# An antibody Fv on an MPN domain, one substitution at a time

Our target is an MPN domain-containing protein from Chloroflexota. The binder is an antibody Fv, with chains VH and VL, each numbered sequentially from its first residue. Every structure here, and every gain, loss or tie in binding, is a computed estimate; nothing was measured.

Target sequence: MLKISKQVGDRLISHALEESPNECCGLLLGQAGNDYPEITEIREITNIVNSPTRYQMDPQEYVNAWQESERRSLDVIACYHSHTRGANRFSETDRRLALENGWIDFPFVLVVLHDKVNPKILAFNVDSSGKVEEITVELI

Starting binder, VH then VL: VH: EVQLQQSGAELVRPGASVKLSCTASGFTLSKRFMHWVKQRPEQGLEWIGRINPGSGYIRYAPKFQDKATITADTSSNTAYLQLSSLTSEDTAVYYCTRMPQTPYHKDDYWGQGTTLTVSS VL: DIQMTQTTSSLSASLGDRVTISCRASQDILMQLNWYQQKPDGTVKLLIYYAFLLYSGVPSRFSGSGSGTDYSLTISNLEQEDIATYFCQQGFSDHITFGGGTKVEIK

Backbone model:
Amino acid sequence: MLKISKQVGDRLISHALEESPNECCGLLLGQAGNDYPEITEIREITNIVNSPTRYQMDPQEYVNAWQESERRSLDVIACYHSHTRGANRFSETDRRLALENGWIDFPFVLVVLHDKVNPKILAFNVDSSGKVEEITVELI
Amino acid sequence: EVQLQQSGAELVRPGASVKLSCTASGFTLSKRFMHWVKQRPEQGLEWIGRINPGSGYIRYAPKFQDKATITADTSSNTAYLQLSSLTSEDTAVYYCTRMPQTPYHKDDYWGQGTTLTVSS
Amino acid sequence: DIQMTQTTSSLSASLGDRVTISCRASQDILMQLNWYQQKPDGTVKLLIYYAFLLYSGVPSRFSGSGSGTDYSLTISNLEQEDIATYFCQQGFSDHITFGGGTKVEIK
């Protein structure tokens, strides 16, 4: 289970809608040491690809966010991106890239805008063997 | 305490094969990549390849594709490097290591190295 | 494969000097660049990961910089214990590569 503050949940949806039809991306920060990780802050990161089907975080903004999290004693809990046209699920492409880049045992949050009236926030994990499991998201 | 303990030095003849071992303690081998690195005397570091012990998925550097075989035994928490058809060019120190993959997976563990000497 | 070039193979500097070591990648590696220190006894340790991030326990006199294809490691105040060979390593591709190394010696 992944706990996300309502403020962050609202900001995730707003960021995805603002960048639509391009994919958005960024990092989610909070406290990882609890029984259930709790996300309390968002770091929106520029998608340097400007694409409705791909994302690549600006590498300087990405590193700056990690440095800030250490300075403030926050944990980077998850990364996120949006799907503006695709399926309501973590894609085979998402899975392959996570494995190739070594992003395993680390939560991915997906903001799905297929229906912009009813956007969804989903979360997934990829383990070292390549197995994808959906993580329950609770807005608090 | 996290450690990678490598097998002892080897002295072998040209044309033989050798199998080097690397045993992990303080962490479970199956969860992360394990890498092998070669260093010839007074030379730089050369990446040989890596294994995902959980899936068995392996990558080799092109020059080691026909020289090296990387395996792992998760039950003994041990990774292996086998080198075949040894020549004097295989004389080197061989390291097993865990390297950073992402800022989240920032491992830095190196074995002490195994010296391999191939002499005619 | 991505080639990593450290054009300076060795350098000599005095204690207290500011030392800068350069590394060039054959293509953009999106700051996925690590710096390692190898002491004369063969011990290898990570100093910097993701071009800028200081590894835990590494002295603050070490810093990384760069983006795209050009990267640097800086030692702001050279100490005796910094006598070592320094390697850059890219983690961008599935085939990891190291630079040739830069040996730092005291004058």
């Amino acid at each position: 289970m992944l706990k996300i503050s309502k403020q962050v949940g609202d900001r995730l949806i707003s960021h995805a809608l603002e960048e639509s039809p391009n994919e958005c991306c960024g990092l989610l920060l909070g406290q990882a040491g609890n029984d259930y990780p709790e996300i309390t802050e968002i770091r929106e990161i520029t998608n340097i690809v400007n694409s409705p089907t791909r994302y690549q975080m600006d590498p300087q903004e990405y590193v700056n966010a990690w440095q800030e999290s250490e300075r403030r004693s926050l944990d980077v809990i998850a990364c996120y991106h949006s799907h503006t046209r695709g399926a309501n699920r973590f894609s085979e492409t998402d899975r392959r890239l996570a494995l190739e880049n070594g992003w395993i045992d680390f939560p991915f949050v997906l903001v799905v805008l297929h229906d912009k009236v009813n956007p969804k926030i989903l979360a997934f994990n990829v383990d070292s063997s390549g197995k994808v499991e959906e993580i329950t998201v609770e807005l608090i | 305490e996290v450690q990678l303990q490598q097998s002892g030095a080897e002295l072998v003849r040209p044309g033989a094969s050798v199998k080097l071992s690397c045993t992990a303690s303080g962490f479970t081998l199956s969860k992360r990549f394990m890498h092998w690195v070669k260093q010839r005397p007074e030379q730089g570091l050369e990446w040989i390849g890596r294994i995902n012990p959980g899936s068995g998925y392996i990558r080799y550097a092109p020059k080691f594709q026909d020289k090296a075989t990387i395996t792992a035994d998760t039950s003994s928490n041990t990774a292996y490097l086998q080198l075949s058809s040894l020549t004097s060019e295989d004389t080197a120190v061989y390291y097993c290591t865990r390297m950073p993959q992402t800022p989240y997976h920032k491992d830095d563990y190196w074995g002490q190295g195994t010296t391999l000497t191939v002499s005619s | 494969d991505i080639q990593m070039t450290q054009t300076t193979s060795s350098l000599s500097a005095s204690l207290g000097d500011r030392v800068t070591i350069s590394c060039r990648a054959s293509q953009d590696i999106l700051m996925q660049l690590n710096w390692y220190q190898q002491k004369p006894d063969g011990t290898v340790k990570l100093l910097i990961y993701y071009a800028f991030l200081l590894y835990s326990g590494v002295p603050s006199r070490f810093s990384g910089s760069g983006s795209g294809t050009d990267y640097s490691l800086t030692i702001s105040n050279l100490e005796q214990e910094d006598i070592a060979t320094y390697f850059c390593q890219q983690g961008f591709s599935d085939h990891i590569t190291f630079g040739g190394g830069t040996k730092v010696e005291i004058k």

Let's look at how the starting design sits. VL covers a target helix: Leu30 and Met31 rest on target Pro59, and Tyr50, Phe52 and Leu53 gather around target Val63. The third VH loop takes the middle. There Thr102, Pro103 and Tyr104 all meet target Trp103, the His105 side chain hydrogen-bonds to the backbone of target Gly102 and Ile104, and Lys106 forms a salt bridge with target Glu70. At the far edge, the VH Asn52 side chain hydrogen-bonds to the backbone of target Ser128, beside Ser55 on target Ser129.

At each step, substitutions go into the working design, the best so far. Try to guess each result before you hear it.

## VH Thr102Gly

In silico, Thr102Gly should lower affinity for the target, so the working design stays as it is. Thr102, in the third VH loop, packs against target Trp103. Glycine has no side chain to do that, which may be the cost here. The model does not place the new residue with confidence.

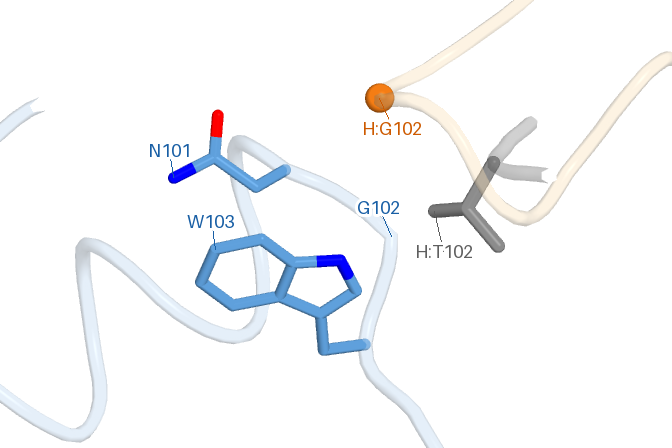
VH Thr102Gly near target Asn101, Gly102 and Trp103, with the old side chain gray, the new one orange and the target's residues blue. These views use one predicted model apiece and draw its polar contacts as dashes; the discussion ignores those that don't recur across predictions.

## VH Ser30Arg with VL Leu30Phe

Tried Ser30Arg and Leu30Phe together; binding to the target drops, per model, and neither is kept. VH Ser30 only grazes target Ser128, while VL Leu30 packs on target Gln56 and Pro59. Both replacements are larger, and the extra bulk may be hard to seat. Neither lands in a reliable position, and the pair can't be separated.

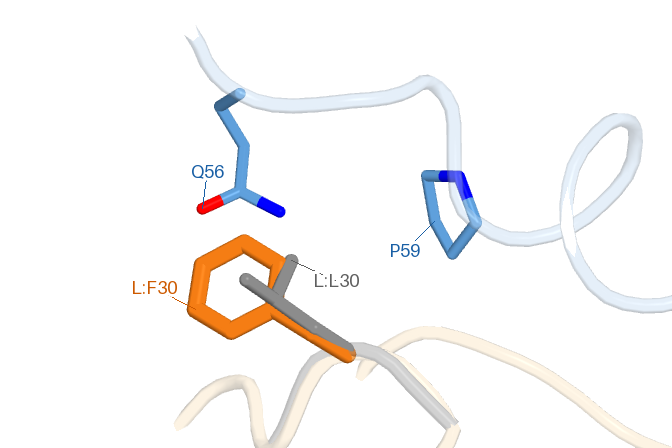
VL Leu30Phe, laid onto the earlier design's pose, near target Gln56 and Pro59.

## VH Asn52His with VL Leu53Asn

It would seem that Asn52His plus Leu53Asn leaves affinity for the target lower, so the working design is unchanged. VH Asn52 held the backbone of target Ser128; VL Leu53 packed on target Val63 and Gln67. Asparagine is polar, and probably a poorer partner for Val63 than leucine. The histidine may matter too, but its placement is uncertain.

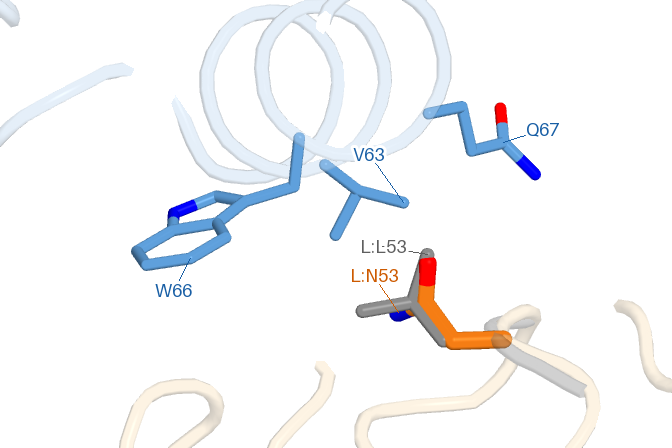
VL Leu53Asn, laid onto the earlier design's pose, near target Val63, Trp66 and Gln67.

## VH Tyr104Val with VH His105Ile

The pair Tyr104Val and His105Ile appears to impair binding to the target, and we leave it behind. These neighbors sit in the third VH loop. Tyr104 packs on target Trp103 and Phe106; the His105 side chain hydrogen-bonds to the backbone of target Gly102 and Ile104. An isoleucine side chain cannot hydrogen-bond, so losing those links is a plausible part of the drop.

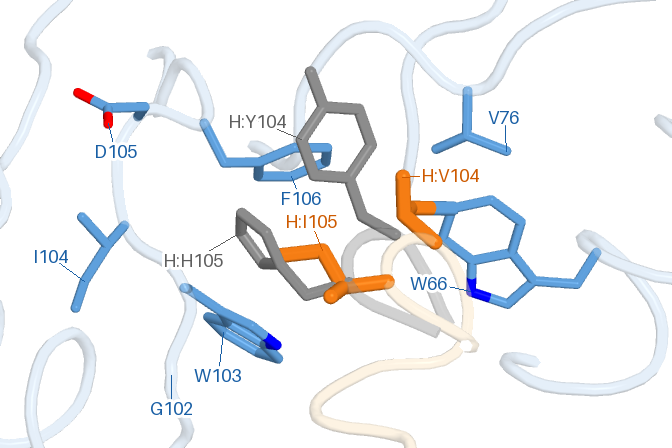
VH Tyr104Val and His105Ile near target Trp66, Val76, Gly102, Trp103, Ile104, Asp105 and Phe106.

## VL Leu30Ser with VL Met31Gln

By the model's reckoning, the Leu30Ser, Met31Gln variant is a weaker binder than the running best, which therefore stands. Leu30 packs on target Gln56 and Pro59, and Met31 on target Pro59, Gln60 and Val63. Both substitutions trade a greasy side chain for a polar one, likely a poor exchange beside proline and valine. Which one costs more, we can't say.

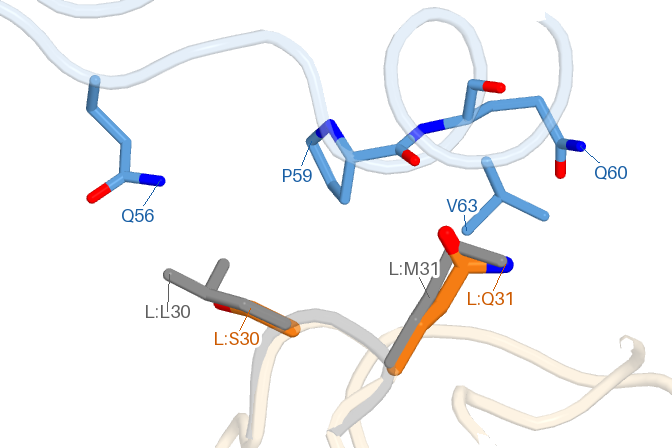
VL Met31Gln and Leu30Ser, laid onto the earlier design's pose, near target Gln56, Pro59, Gln60 and Val63.

## VH Phe33Leu with VL Tyr50Val

In silico, Phe33Leu with Tyr50Val should lower affinity for the target, so both are dropped. VH Phe33 makes only light contact with target Leu99 and Gly102. VL Tyr50 does more, packing on target Tyr62 and Val63. Each substitution removes an aromatic ring, and the loss of Tyr50's ring beside Tyr62 may hurt, though the test doesn't isolate it.

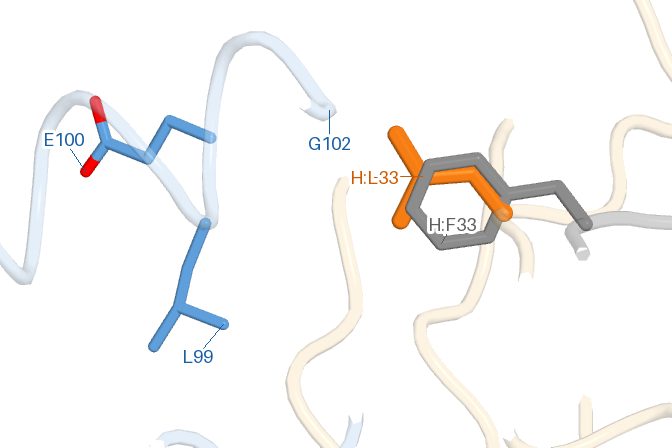
VH Phe33Leu near target Leu99, Glu100 and Gly102.

## VH Tyr104Trp with VL Leu30Ile

Tried Tyr104Trp and Leu30Ile; binding to the target drops, per model, and the working design holds its place. These are gentle swaps on paper: tryptophan keeps an aromatic ring where Tyr104 meets target Trp103 and Phe106, and isoleucine stays greasy near target Gln56 and Pro59. The contacts don't explain the result, since neither new side chain is placed with confidence.

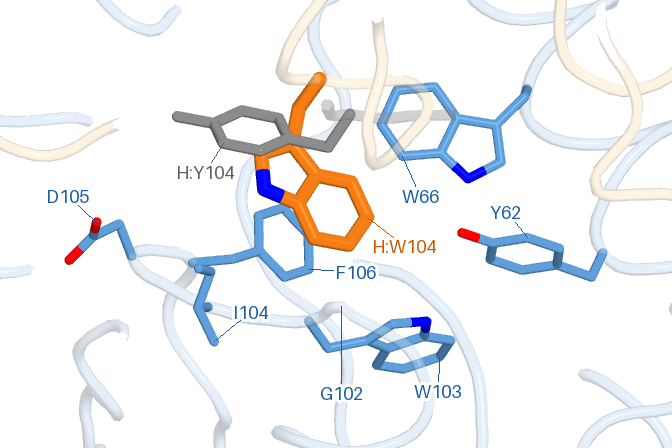
VH Tyr104Trp near target Tyr62, Trp66, Gly102, Trp103, Ile104, Asp105 and Phe106.

## VH Ser55Thr with VL Leu53Lys

It would seem that Ser55Thr together with Leu53Lys leaves affinity for the target lower, and neither goes forward. VH Ser55 packs on target Ser129, and threonine is a modest change there. VL Leu53 packs on target Val63 and Gln67, where lysine brings a charge next to a greasy valine. That mismatch is a reasonable suspect, but only a suspect, given the partner.

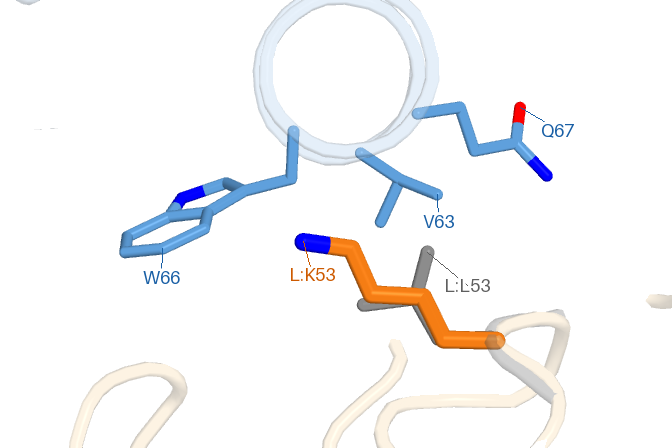
VL Leu53Lys, laid onto the earlier design's pose, near target Val63, Trp66 and Gln67.

## VH Arg50Asn with VL Leu53His

The Arg50Asn and Leu53His combination appears to impair binding to the target, so we stay put. VH Arg50 lies at the edge of contact with target Glu100, and asparagine gives up its positive charge near that acid. VL Leu53 again leaves target Val63 and Gln67, this time for histidine. Lost greasy packing could contribute, but the two effects are tangled.

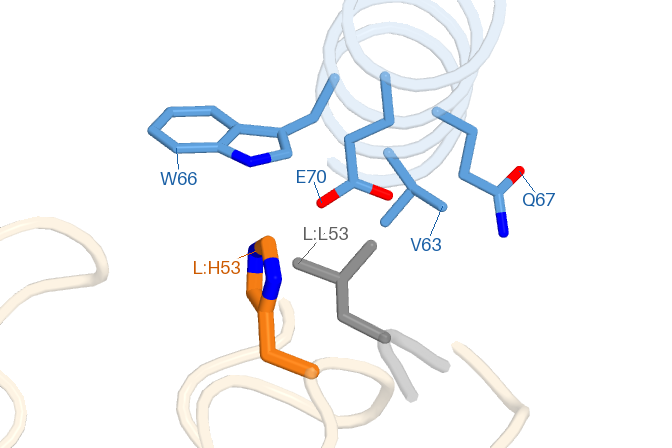
VL Leu53His near target Val63, Trp66, Gln67 and Glu70.

## VH Pro103Asn

By the model's reckoning, the Pro103Asn variant is a weaker binder than the running best, and this time the substitution stands alone. Pro103 packs among three target aromatics, Tyr62, Trp66 and Trp103. Polar asparagine is probably less at home in that company, and the model finds no dependable position for it. Proline stays.

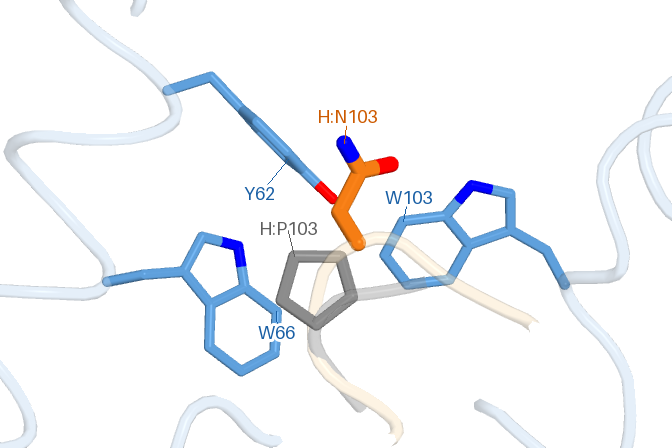
VH Pro103Asn, laid onto the earlier design's pose, near target Tyr62, Trp66 and Trp103.

## VH Asn52Leu

In silico, Asn52Leu should raise affinity for the target, and by a large margin. It joins the working design. The Asn52 side chain had hydrogen-bonded to the backbone of target Ser128. Leucine gives that up and packs on target Leu99 and Ile104 instead. Greasy against greasy is the likely reason, and no second substitution clouds the reading.

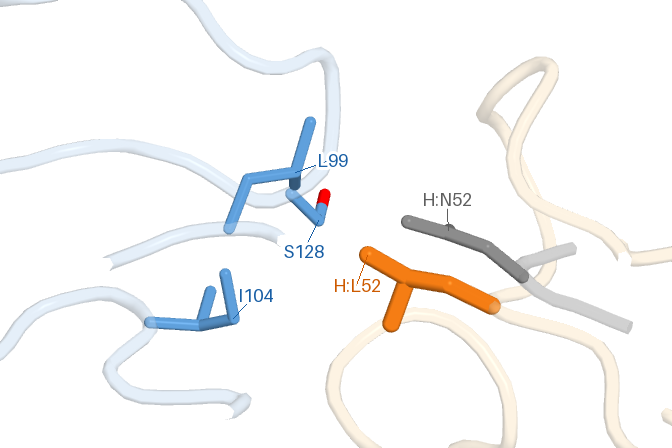
VH Asn52Leu near target Leu99, Ile104 and Ser128.

## VH Ser55Phe

Tried Ser55Phe on the design that now carries Leu52; binding to the target drops, per model, and Ser55 is retained. Serine only brushes target Ser128 and Ser129 here. Phenylalanine packs on target Leu99, Ser129 and Gly130, so it gains contact and still ranks worse. The listed contacts don't explain that; the bulk of the ring may carry a cost they don't show.

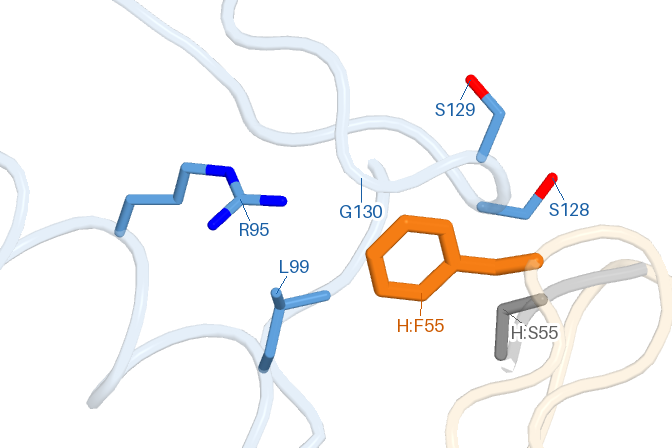
VH Ser55Phe near target Arg95, Leu99, Ser128, Ser129 and Gly130.

## VL Phe52Glu with VL Leu53Met

It would seem that Phe52Glu with Leu53Met leaves affinity for the target higher, a plain gain, and both are carried forward. Phe52 had packed on target Val63; Glu52 hydrogen-bonds to target Gln60 instead. Leu53 had touched target Val63 and Gln67; Met53 packs on Val63 and Trp66. A polar partner for glutamine and a greasy one for valine both make sense, but the credit belongs to the pair.

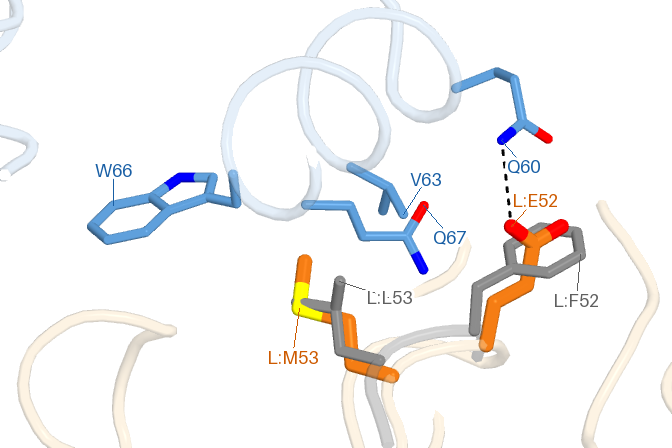
VL Leu53Met and Phe52Glu near target Gln60, Val63, Trp66 and Gln67.

## VH Gln101His

Gln101His appears to impair binding to the target, so glutamine remains. The Gln101 side chain hydrogen-bonds to the backbone of target Gly102; His101 packs on target Asn101 instead. Losing that bond may be part of the cost. Elsewhere, VL Met53 gains target Gln67, but VH Leu52 loses target Leu99, VH Arg59 loses its salt bridge with target Glu100, and VH His105 loses its bond to the backbone of target Ile104.

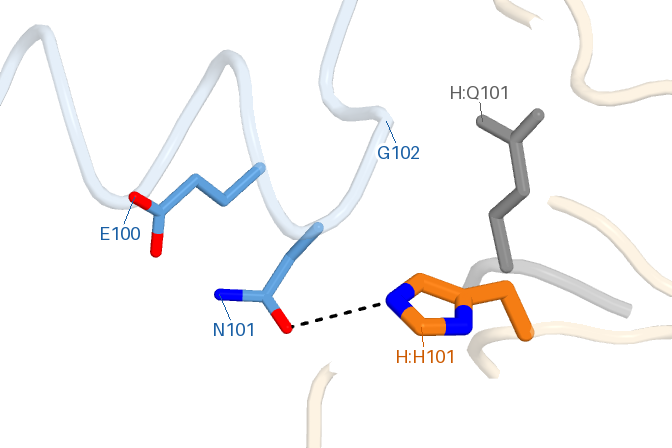
VH Gln101His near target Glu100, Asn101 and Gly102.

## VH Lys31Arg with VH Tyr57Lys

By the model's reckoning, the Lys31Arg, Tyr57Lys variant is a far weaker binder than the running best, and it is set aside. Arg31 keeps the salt bridge Lys31 had with target Asp105. Tyr57, however, packed on target Glu100, and Lys57 merely skims target Leu99. Losing the tyrosine's packing is the more visible change, though the pair is not resolved. Contacts from Leu52, Arg59 and His105 to the target also thin out.

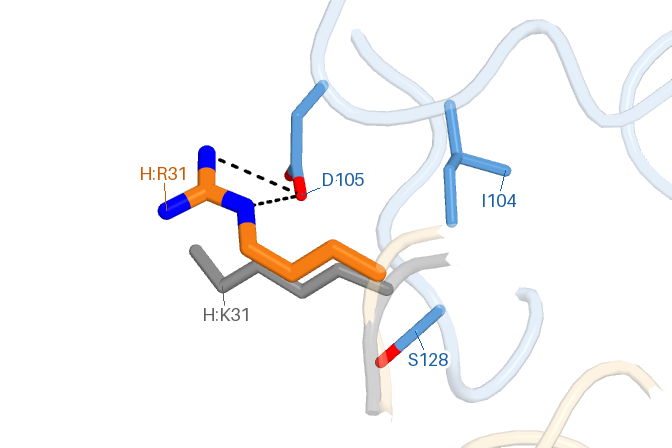
VH Lys31Arg near target Ile104, Asp105 and Ser128.

## VH Lys31Trp with VL Asp94Lys

In silico, Lys31Trp plus Asp94Lys should lower affinity for the target, and steeply, so neither is adopted. Tryptophan has no positive charge to pair with target Asp105, a likely loss. VL Asp94 sits near target Glu100, like charge facing like, so lysine looks sensible there on paper. Whatever it offers does not rescue the pair, and neither new side chain is confidently placed.

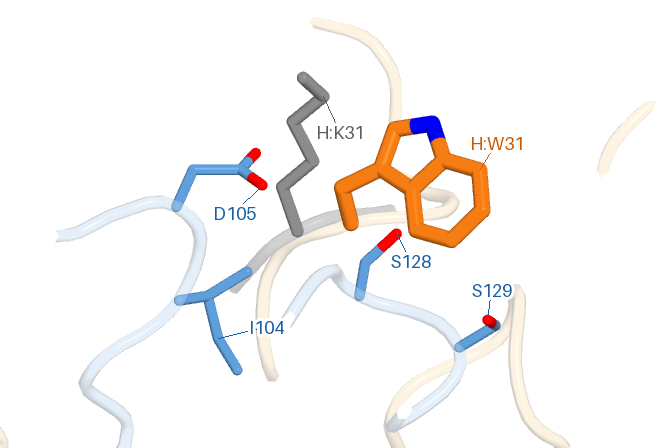
VH Lys31Trp, laid onto the earlier design's pose, near target Ile104, Asp105, Ser128 and Ser129.

## VH Gly54Ala with VH Thr102Gly

Tried Gly54Ala and Thr102Gly together; binding to the target rises, per model, by a plain margin, and both enter the working design. Ala54 now packs on target Ser128 and Ser129, where Gly54 barely reached. Gly102 gives up target Trp103 again, but its backbone hydrogen-bonds with that of target Asn101. That new bond may offset the lost packing. Remember that Thr102Gly alone, in the starting design, was predicted worse; the partner, the changed background or both could matter. The VH Arg59 salt bridge with target Glu100 disappears here too, so its loss need not sink a design.

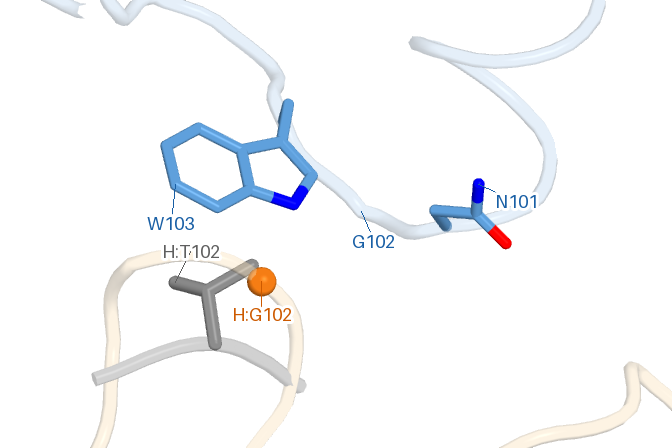
VH Thr102Gly near target Asn101, Gly102 and Trp103.

## Where the design ends up

This last working design is the overall best, predicted to bind far better than the start. It carries VH Asn52Leu, Gly54Ala and Thr102Gly, with VL Phe52Glu and Leu53Met.

Final binder, VH then VL: VH: EVQLQQSGAELVRPGASVKLSCTASGFTLSKRFMHWVKQRPEQGLEWIGRILPASGYIRYAPKFQDKATITADTSSNTAYLQLSSLTSEDTAVYYCTRMPQGPYHKDDYWGQGTTLTVSS VL: DIQMTQTTSSLSASLGDRVTISCRASQDILMQLNWYQQKPDGTVKLLIYYAEMLYSGVPSRFSGSGSGTDYSLTISNLEQEDIATYFCQQGFSDHITFGGGTKVEIK

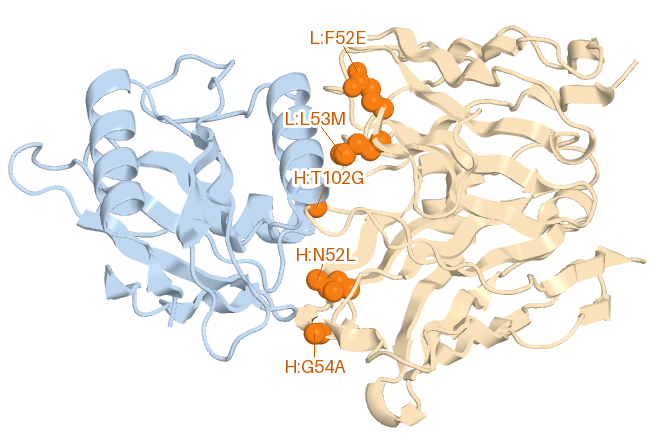
The whole final complex, target pale blue and binder pale orange, with the side chains that differ from the start as orange spheres.

## What this target wants from a binder

The predictions favor a greasy side chain at VH 52, facing target Leu99 and Ile104. This is the clearest lesson, because leucine was tested alone. Nearby, they favor keeping VH 55 small: phenylalanine fails alone, and threonine fails in company. Alanine at VH 54 looks helpful, but only as part of a pair.

In the third VH loop, keep Pro103 against the target's aromatics and Gln101 beside target Asn101 and Gly102; both single replacements were predicted worse. Tyr104 and His105 supply hydrogen bonds in the final model, and no replacement tried there helped, though each came with a partner. Glycine at VH 102 depends on its setting.

On VL, position 53 favors an uncharged, greasy side chain: methionine sits in a winning pair, while asparagine, lysine and histidine all sit in losing ones. Glutamate at 52 suits target Gln60, with the same shared credit. Leu30, Met31 and Tyr50 are best left alone on present evidence.

Finally, respect charge. A positive residue at VH 31 suits target Asp105, and Lys106 pairs with target Glu70 from start to finish. Avoid polar side chains against the greasy patches, and don't assume that more contact means a better predicted binder.